The target is ClpS, the adaptor of the ATP-dependent Clp protease, from a Phycisphaerales bacterium: MPQDNESMPIDPPSFEESNETATATPELVEPIMDRLPPYAVLLHNDEVTDMLDVIETITDVTPLNRHRAVEVMLEAHMQGVSLVLTTHRELAELYMEQFESKGLTVTIEPAR

The starting binder is a nanobody: EVQLVESGGGLVQAGGSLRLSCVASGITLRYNLLAWYRQPPGNERDWVATILEDVSYYADSVKGRFTVSRDNAKNTLYLQMNSLEPEDTATYYCWDRKRKIWGQGTLVTVSS

Co-folded model of the target and the binder:
Amino acid sequence: MPQDNESMPIDPPSFEESNETATATPELVEPIMDRLPPYAVLLHNDEVTDMLDVIETITDVTPLNRHRAVEVMLEAHMQGVSLVLTTHRELAELYMEQFESKGLTVTIEPAR
Amino acid sequence: EVQLVESGGGLVQAGGSLRLSCVASGITLRYNLLAWYRQPPGNERDWVATILEDVSYYADSVKGRFTVSRDNAKNTLYLQMNSLEPEDTATYYCWDRKRKIWGQGTLVTVSS
């Protein structure tokens, strides 16, 4: 029997400890913001959309080549979810919107 | 009529190798997700390996020992099994996701 519902939960990365080593000179400098955290773009399994259409969407929306797109799609199919790529929040949000406009389910979450 | 027919099973000593074949008729295997599953005696069918185009994905228990491949000209899916262990004893099935069809299976017995 094929495994349609591979049970592979992926916990989002969470850091309870935000040890910001900030040394501030309060009068002279606006705070230098830490780099914004990267965001993971996660593709979820889709049993409705044809697999070849999913692969084509990945290559159309992202800079991934076809080999990587096949890997991502196959991992999502087999494990329920796959990391498409990691980028800064604004671009990750754009990817999520682009995937959703094509009928695919994508979520984003902080990486690390 | 769409059929998948496995062959190449047999009795082999631990540490040995076998290559299984799955010949498809009535369908073209190009661009289809194809998989190998196995059913050990008295157990449920377990996933072994999946291939789509040139990308393969393996169960942890067989990674590094088994290789799935496809010959589109012969419309045949292969499973090369190396370093066989008694725990690999099972009936092996090929599966085509697009048509959701199984072959009839080929028995592999690995003796100590």

The site is mostly helical. The target's M51, L52, V70, L74 and M78 form a greasy patch, bordered by R66, H67, H77 and several acidic residues. The nanobody meets it with all three CDR loops and framework residue W47. Numbering runs sequentially along each chain, with no antibody scheme. Every structure and outcome here is computed, not measured.

We begin with three binder swaps: Y to F at position 31, L to R at 52 and D to Y at 54. Y31 rests on the target's L52, the binder's L52 touches V70, and D54 hydrogen-bonds to H67. Where does this mutant stand against the starting design? Far behind, by prediction. No reliable pose emerges. Putting a charge against V70 and removing the partner of H67 are both plausible causes.

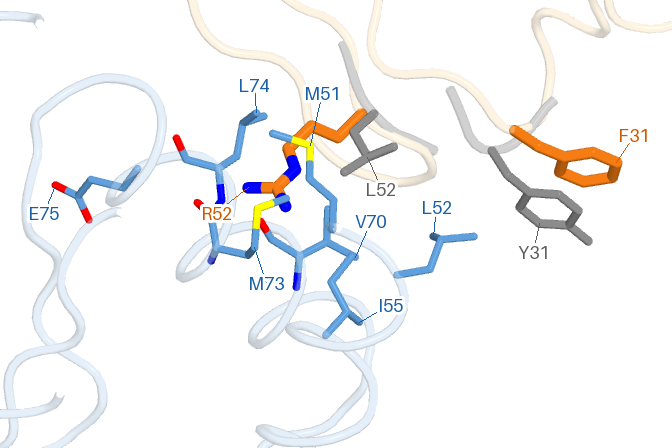
L52R and Y31F laid onto the earlier pose near the target's L52 and V70, with old side chains gray, new ones orange and target residues blue. Dashes in these pictures mark polar contacts in a single prediction; some don't hold up in repeat predictions, and the text doesn't count them.

In CDR2, T50 touches the target's L74 and M78, D54 bonds to H67, and Y57 lies against M78 while hydrogen-bonding to Q79. Should we expect T to R at position 50, D to P at 54 and Y to P at 57 to leave binding intact? No, the prediction is much worse, with no trustworthy pose. Prolines restrict the backbone and cannot supply those hydrogen bonds, and arginine may fit poorly on the greasy patch.

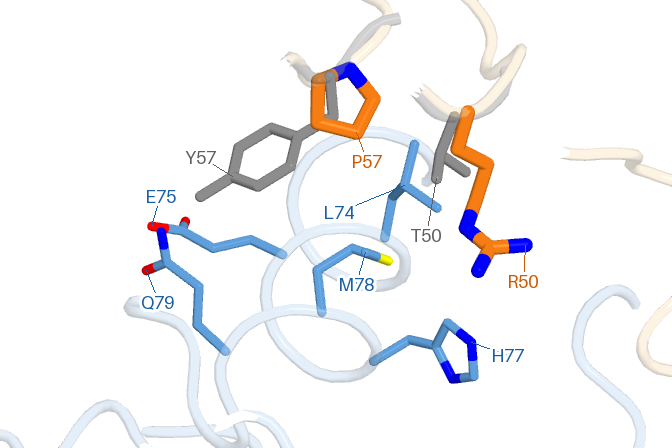
Y57P and T50R laid onto the earlier pose near the target's L74, M78 and Q79.

Another mutant takes T to H at position 50 and Y to I at 57, changing the same residues that cover the target's L74, M78 and Q79. Keep it or drop it? Drop it, as predicted binding suffers. The pose is again uncertain. Histidine may crowd the space threonine occupies, though either swap could be responsible.

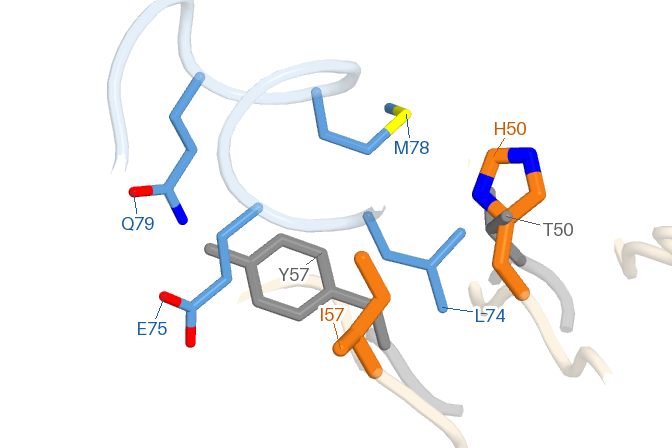
Y57I and T50H near the target's L74, M78 and Q79.

In CDR3, R97 leans on the target's M51 and H77. Would R to D at position 97 help or hurt? It is predicted to help, and this mutant becomes the running best. The short aspartate only grazes M51 and H77, so contacts alone don't explain the gain. Perhaps an acid suits the histidine better, or eases repulsion in a loop that continues with K98, R99 and K100.

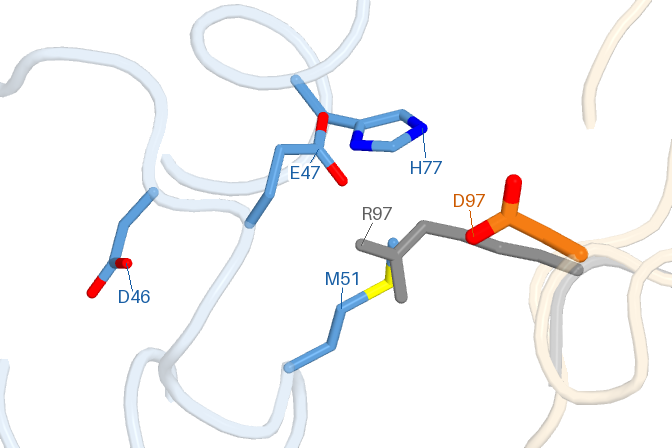
R97D near the target's M51 and H77.

Now take L to I at position 29 and Y to M at 57. L29 has no steady contact, while Y57 at this point lies against the target's L74 and E75. Is this a stronger binder? Yes, stronger in the prediction, and both swaps carry forward. The pose shifts, and M57 settles against L74 and M78. A flexible, nonpolar chain plausibly suits that surface, though I29 could contribute without touching the target.

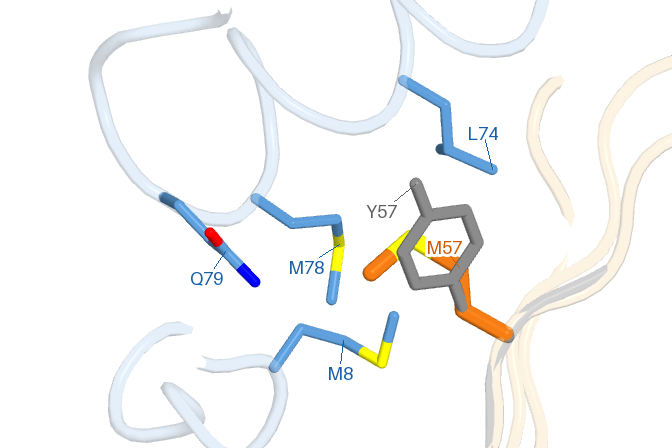
Y57M near the target's L74 and M78, with the old binder laid onto the new pose.

Suppose we could order a mutant with R to K at position 30, S to T at 56 and M to R at 57. Of the old residues, only M57 steadily touches the target, at L74 and M78. Does it bind better or worse than the running best? Better, as modelled, so all three swaps stay. R57 still lies along L74 and M78 and adds a salt bridge to E75, while K30 and T56 make no steady contact. The pose shifts again, and the binder's K98 and K100 pair with the target's D50 and E47. Arginine's greasy stem and charged tip seem well matched here, but the gain belongs to the whole set.

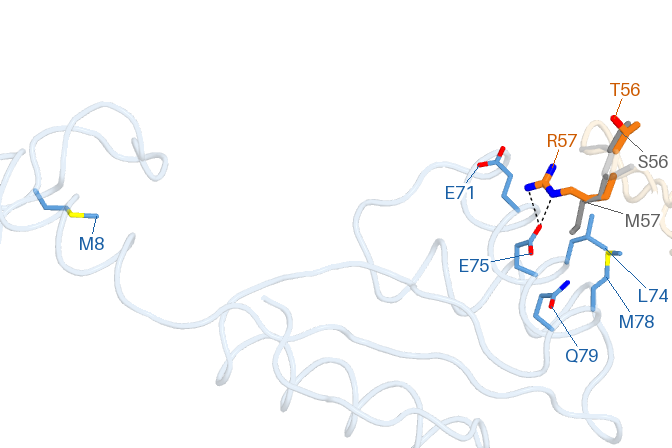
M57R and S56T near the target's L74, E75 and M78.

The binder's L52 now touches the target's V70 and L74. Where does L to I at position 52 stand relative to the running best? About level in predicted binding, so leucine stays. Isoleucine reaches the same residues, and the binder's T50 gains contact with L74 as V55 loses it. This spot appears to tolerate either shape of aliphatic side chain.

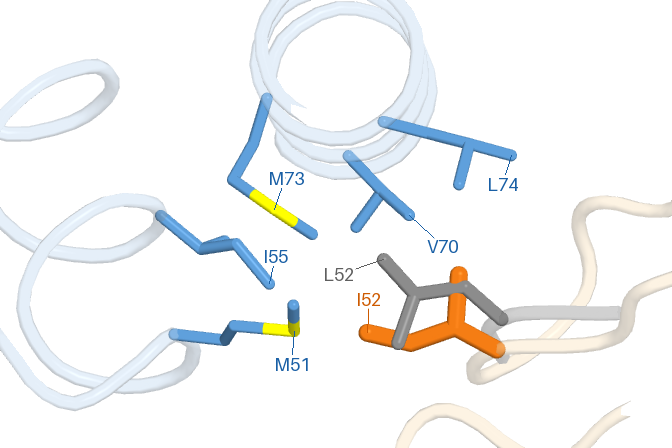
L52I near the target's V70 and L74.

E53 forms a salt bridge with the target's R66 and touches V70, and D54 bonds to H67. Should we expect E to Y at position 53 and D to L at 54 to change binding? Yes, much for the worse, in the model. Y53 finds the target's L52, I55 and V70, but the R66 bridge is gone and L54 has no steady partner. The binder's L52 also loses L74, and K98 loses D50. Extra greasy contact seems a poor trade for those polar pairings.

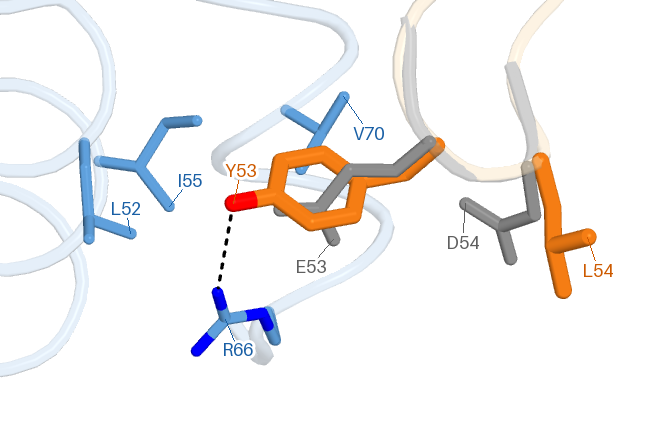
E53Y and D54L near the target's L52, I55, R66 and V70, with the old binder laid onto the new pose.

Consider L to I at position 33, T to F at 50 and K to R at 98. L33 sits against the target's M51, L74 and H77, T50 just brushes L74 and M78, and K98 pairs with D50. Keep or drop? Drop, since predicted binding falls sharply. F50 reaches L74, H77 and M78, but I33 and the binder's L52 both lose L74. R98 hardly meets D50, and K100 lets go of E47. The bulky ring may be pushing its neighbors out of place.

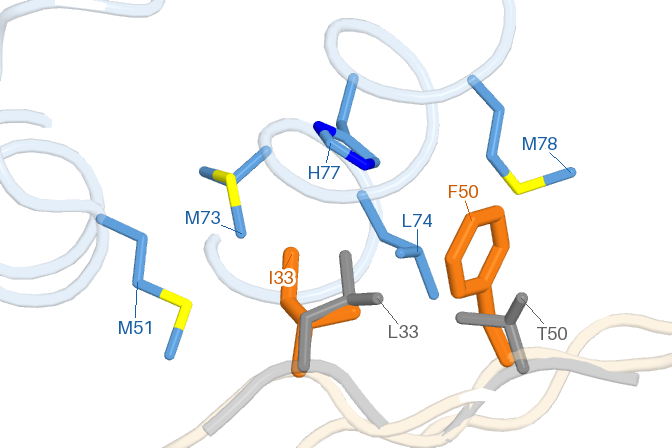
L33I and T50F near the target's M51, L74, H77 and M78.

Would L to Y at position 33, E to W at 53 and D to L at 54 help or hurt? These replace the leucine on the target's M51, L74 and H77, and the acids facing R66 and H67. They are predicted to hurt badly. Y33 keeps the leucine's partners, and W53 lies against R66 and V70, but without a salt bridge. L54 holds nothing steadily. Losing the acids is again a likely cause.

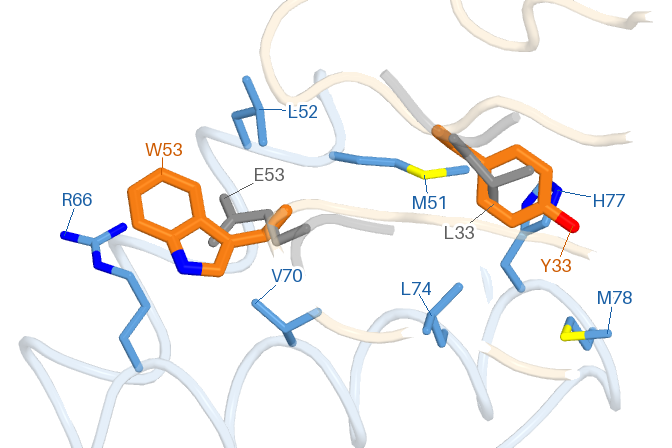
L33Y and E53W near the target's M51, R66, V70 and L74.

In the running best, D97 hydrogen-bonds to the target's H77, and Y31 rests on the target's L52. Do Y to F at position 31 and D to I at 97 make a stronger binder? No, a far weaker one is predicted. I97 touches M51 and H77 but cannot make the hydrogen bond, and F31 barely reaches its partner. The binder's L52 slips off L74 and E53 off V70, suggesting a looser fit overall.

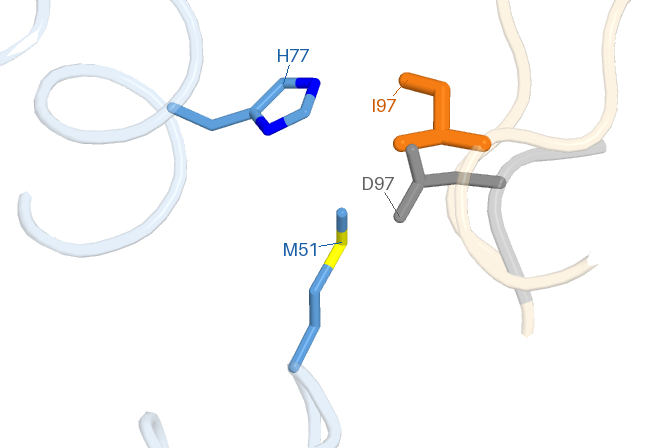
D97I near the target's M51 and H77, with the old binder laid onto the new pose.

Another candidate has R to K at position 57 and D to A at 97. R57 spans the target's L74, M78 and E75, and D97 bonds to H77. Better or worse than the running best? Much worse, by prediction. K57 keeps L74 and M78 but misses the E75 bridge despite its charge, and A97 only skims M51. T50 picks up L74 as the binder's L52 loses it, and K100 loses E47. Either swap's missing polar link could matter.

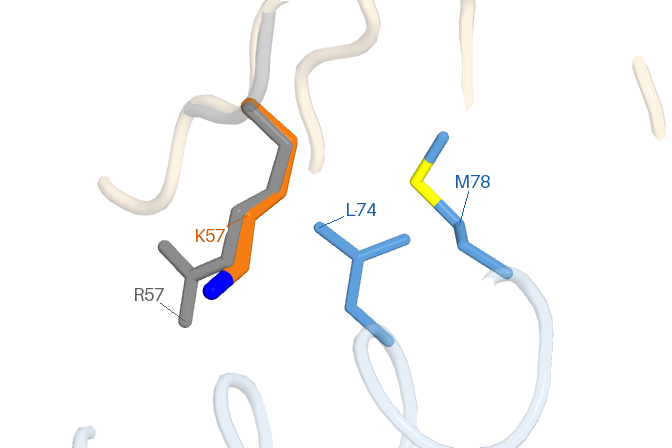
R57K near the target's L74 and M78, with the old binder laid onto the new pose.

Take T to G at position 28, D to G at 97 and R to Y at 99. Only D97 has a steady target partner, H77. Where does this mutant stand? Far behind the running best in computed binding. None of the new residues holds the target, L33 loses L74, and K98 loses D50. Beyond removing the H77 bond, the glycines may make the loops too floppy.

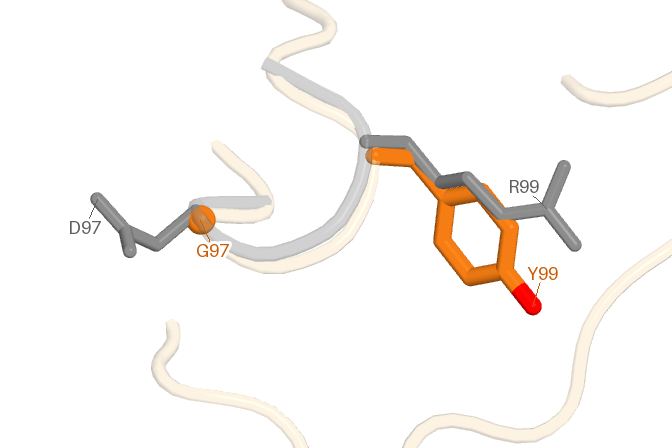
D97G and R99Y, with the old binder laid onto the new pose and no target residue close enough to draw.

Y31 touches the target's L52, E53 meets R66 and V70, and K100 pairs with E47. Should we expect Y to D at position 31, E to D at 53 and K to R at 100 to leave binding intact? No, a large drop is predicted. D53 keeps the glutamate's contacts, and D31 still meets the target's L52, though a charge probably suits it poorly. R100 has no steady partner and K98 loses D50, so the CDR3 salt bridges are other suspects.

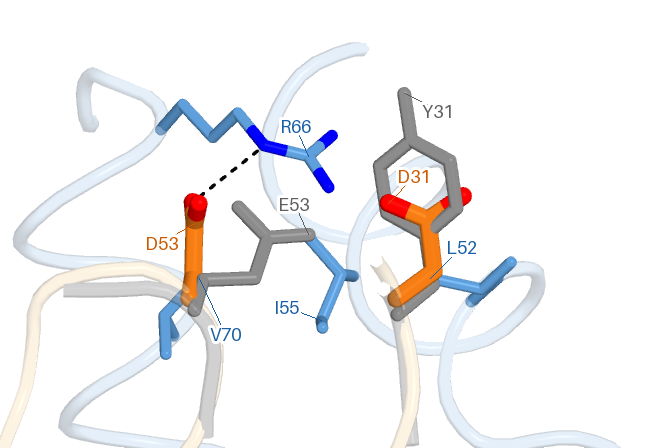
E53D and Y31D near the target's L52, R66 and V70.

What about T to S at position 28, N to G at 32 and D to Q at 97? T28 and N32 make no steady contact, while D97 bonds to the target's H77. Keep or drop? Drop, because modelled binding declines. Q97 touches M51 instead of bonding to H77. The binder's L52 gains M73, but L33 loses L74. A longer, neutral amide may be a poor stand-in for aspartate, though the CDR1 swaps could share the blame.

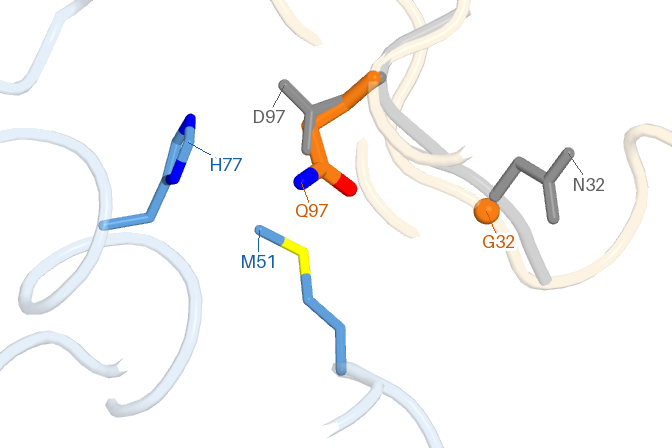
D97Q and N32G near the target's M51 and H77, with the old binder laid onto the new pose.

L33 covers the target's M51, L74 and H77, and V55 covers V70, E71 and L74. Would L to A at position 33 and V to A at 55 help or hurt? Hurt, and heavily, in the prediction. The nanobody adopts a different pose, with A33 against the target's Y95 and A55 against Q98. Trimming both side chains probably leaves too little to grip the original patch.

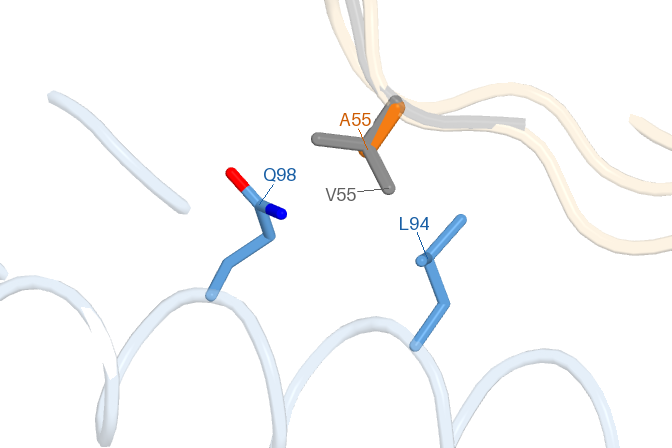
V55A near the target's L94 and Q98, with the old binder laid onto the new pose.

The best design overall carries L29I, R30K, S56T, Y57R and R97D. It has a confidently modelled interface and is predicted to bind far better than the start: EVQLVESGGGLVQAGGSLRLSCVASGITIKYNLLAWYRQPPGNERDWVATILEDVTRYADSVKGRFTVSRDNAKNTLYLQMNSLEPEDTATYYCWDDKRKIWGQGTLVTVSS

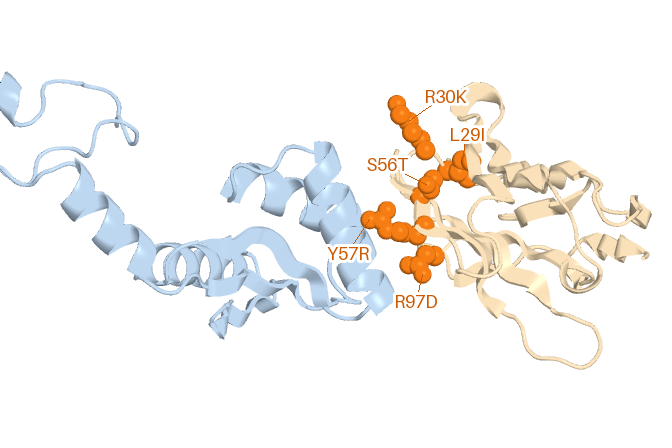
The final complex, with the target pale blue, the binder pale orange and side chains that differ from the start as orange spheres.

So what does this target want? The predictions favor a nonpolar center: the binder's L33, L52 and V55 around the target's L74 and V70, with Y31 on the target's L52 and W47 on M78. Isoleucine does about as well at binder position 52.

Around that center, they favor matched polar partners. That means acids at binder positions 53 and 54 for R66 and H67, aspartate at 97 for H77, and lysines at 98 and 100 for the target's D50 and E47. At 57 they favor arginine, which covers L74 and M78 while reaching E75.

They argue against enlarging the binder's T50, shrinking L33 and V55 together, putting prolines in CDR2, or trading those acids for greasy side chains. Even exchanging lysine and arginine can coincide with a lost salt bridge. Most swaps were tested in groups, so the evidence for a single residue is firmest for aspartate over arginine at position 97.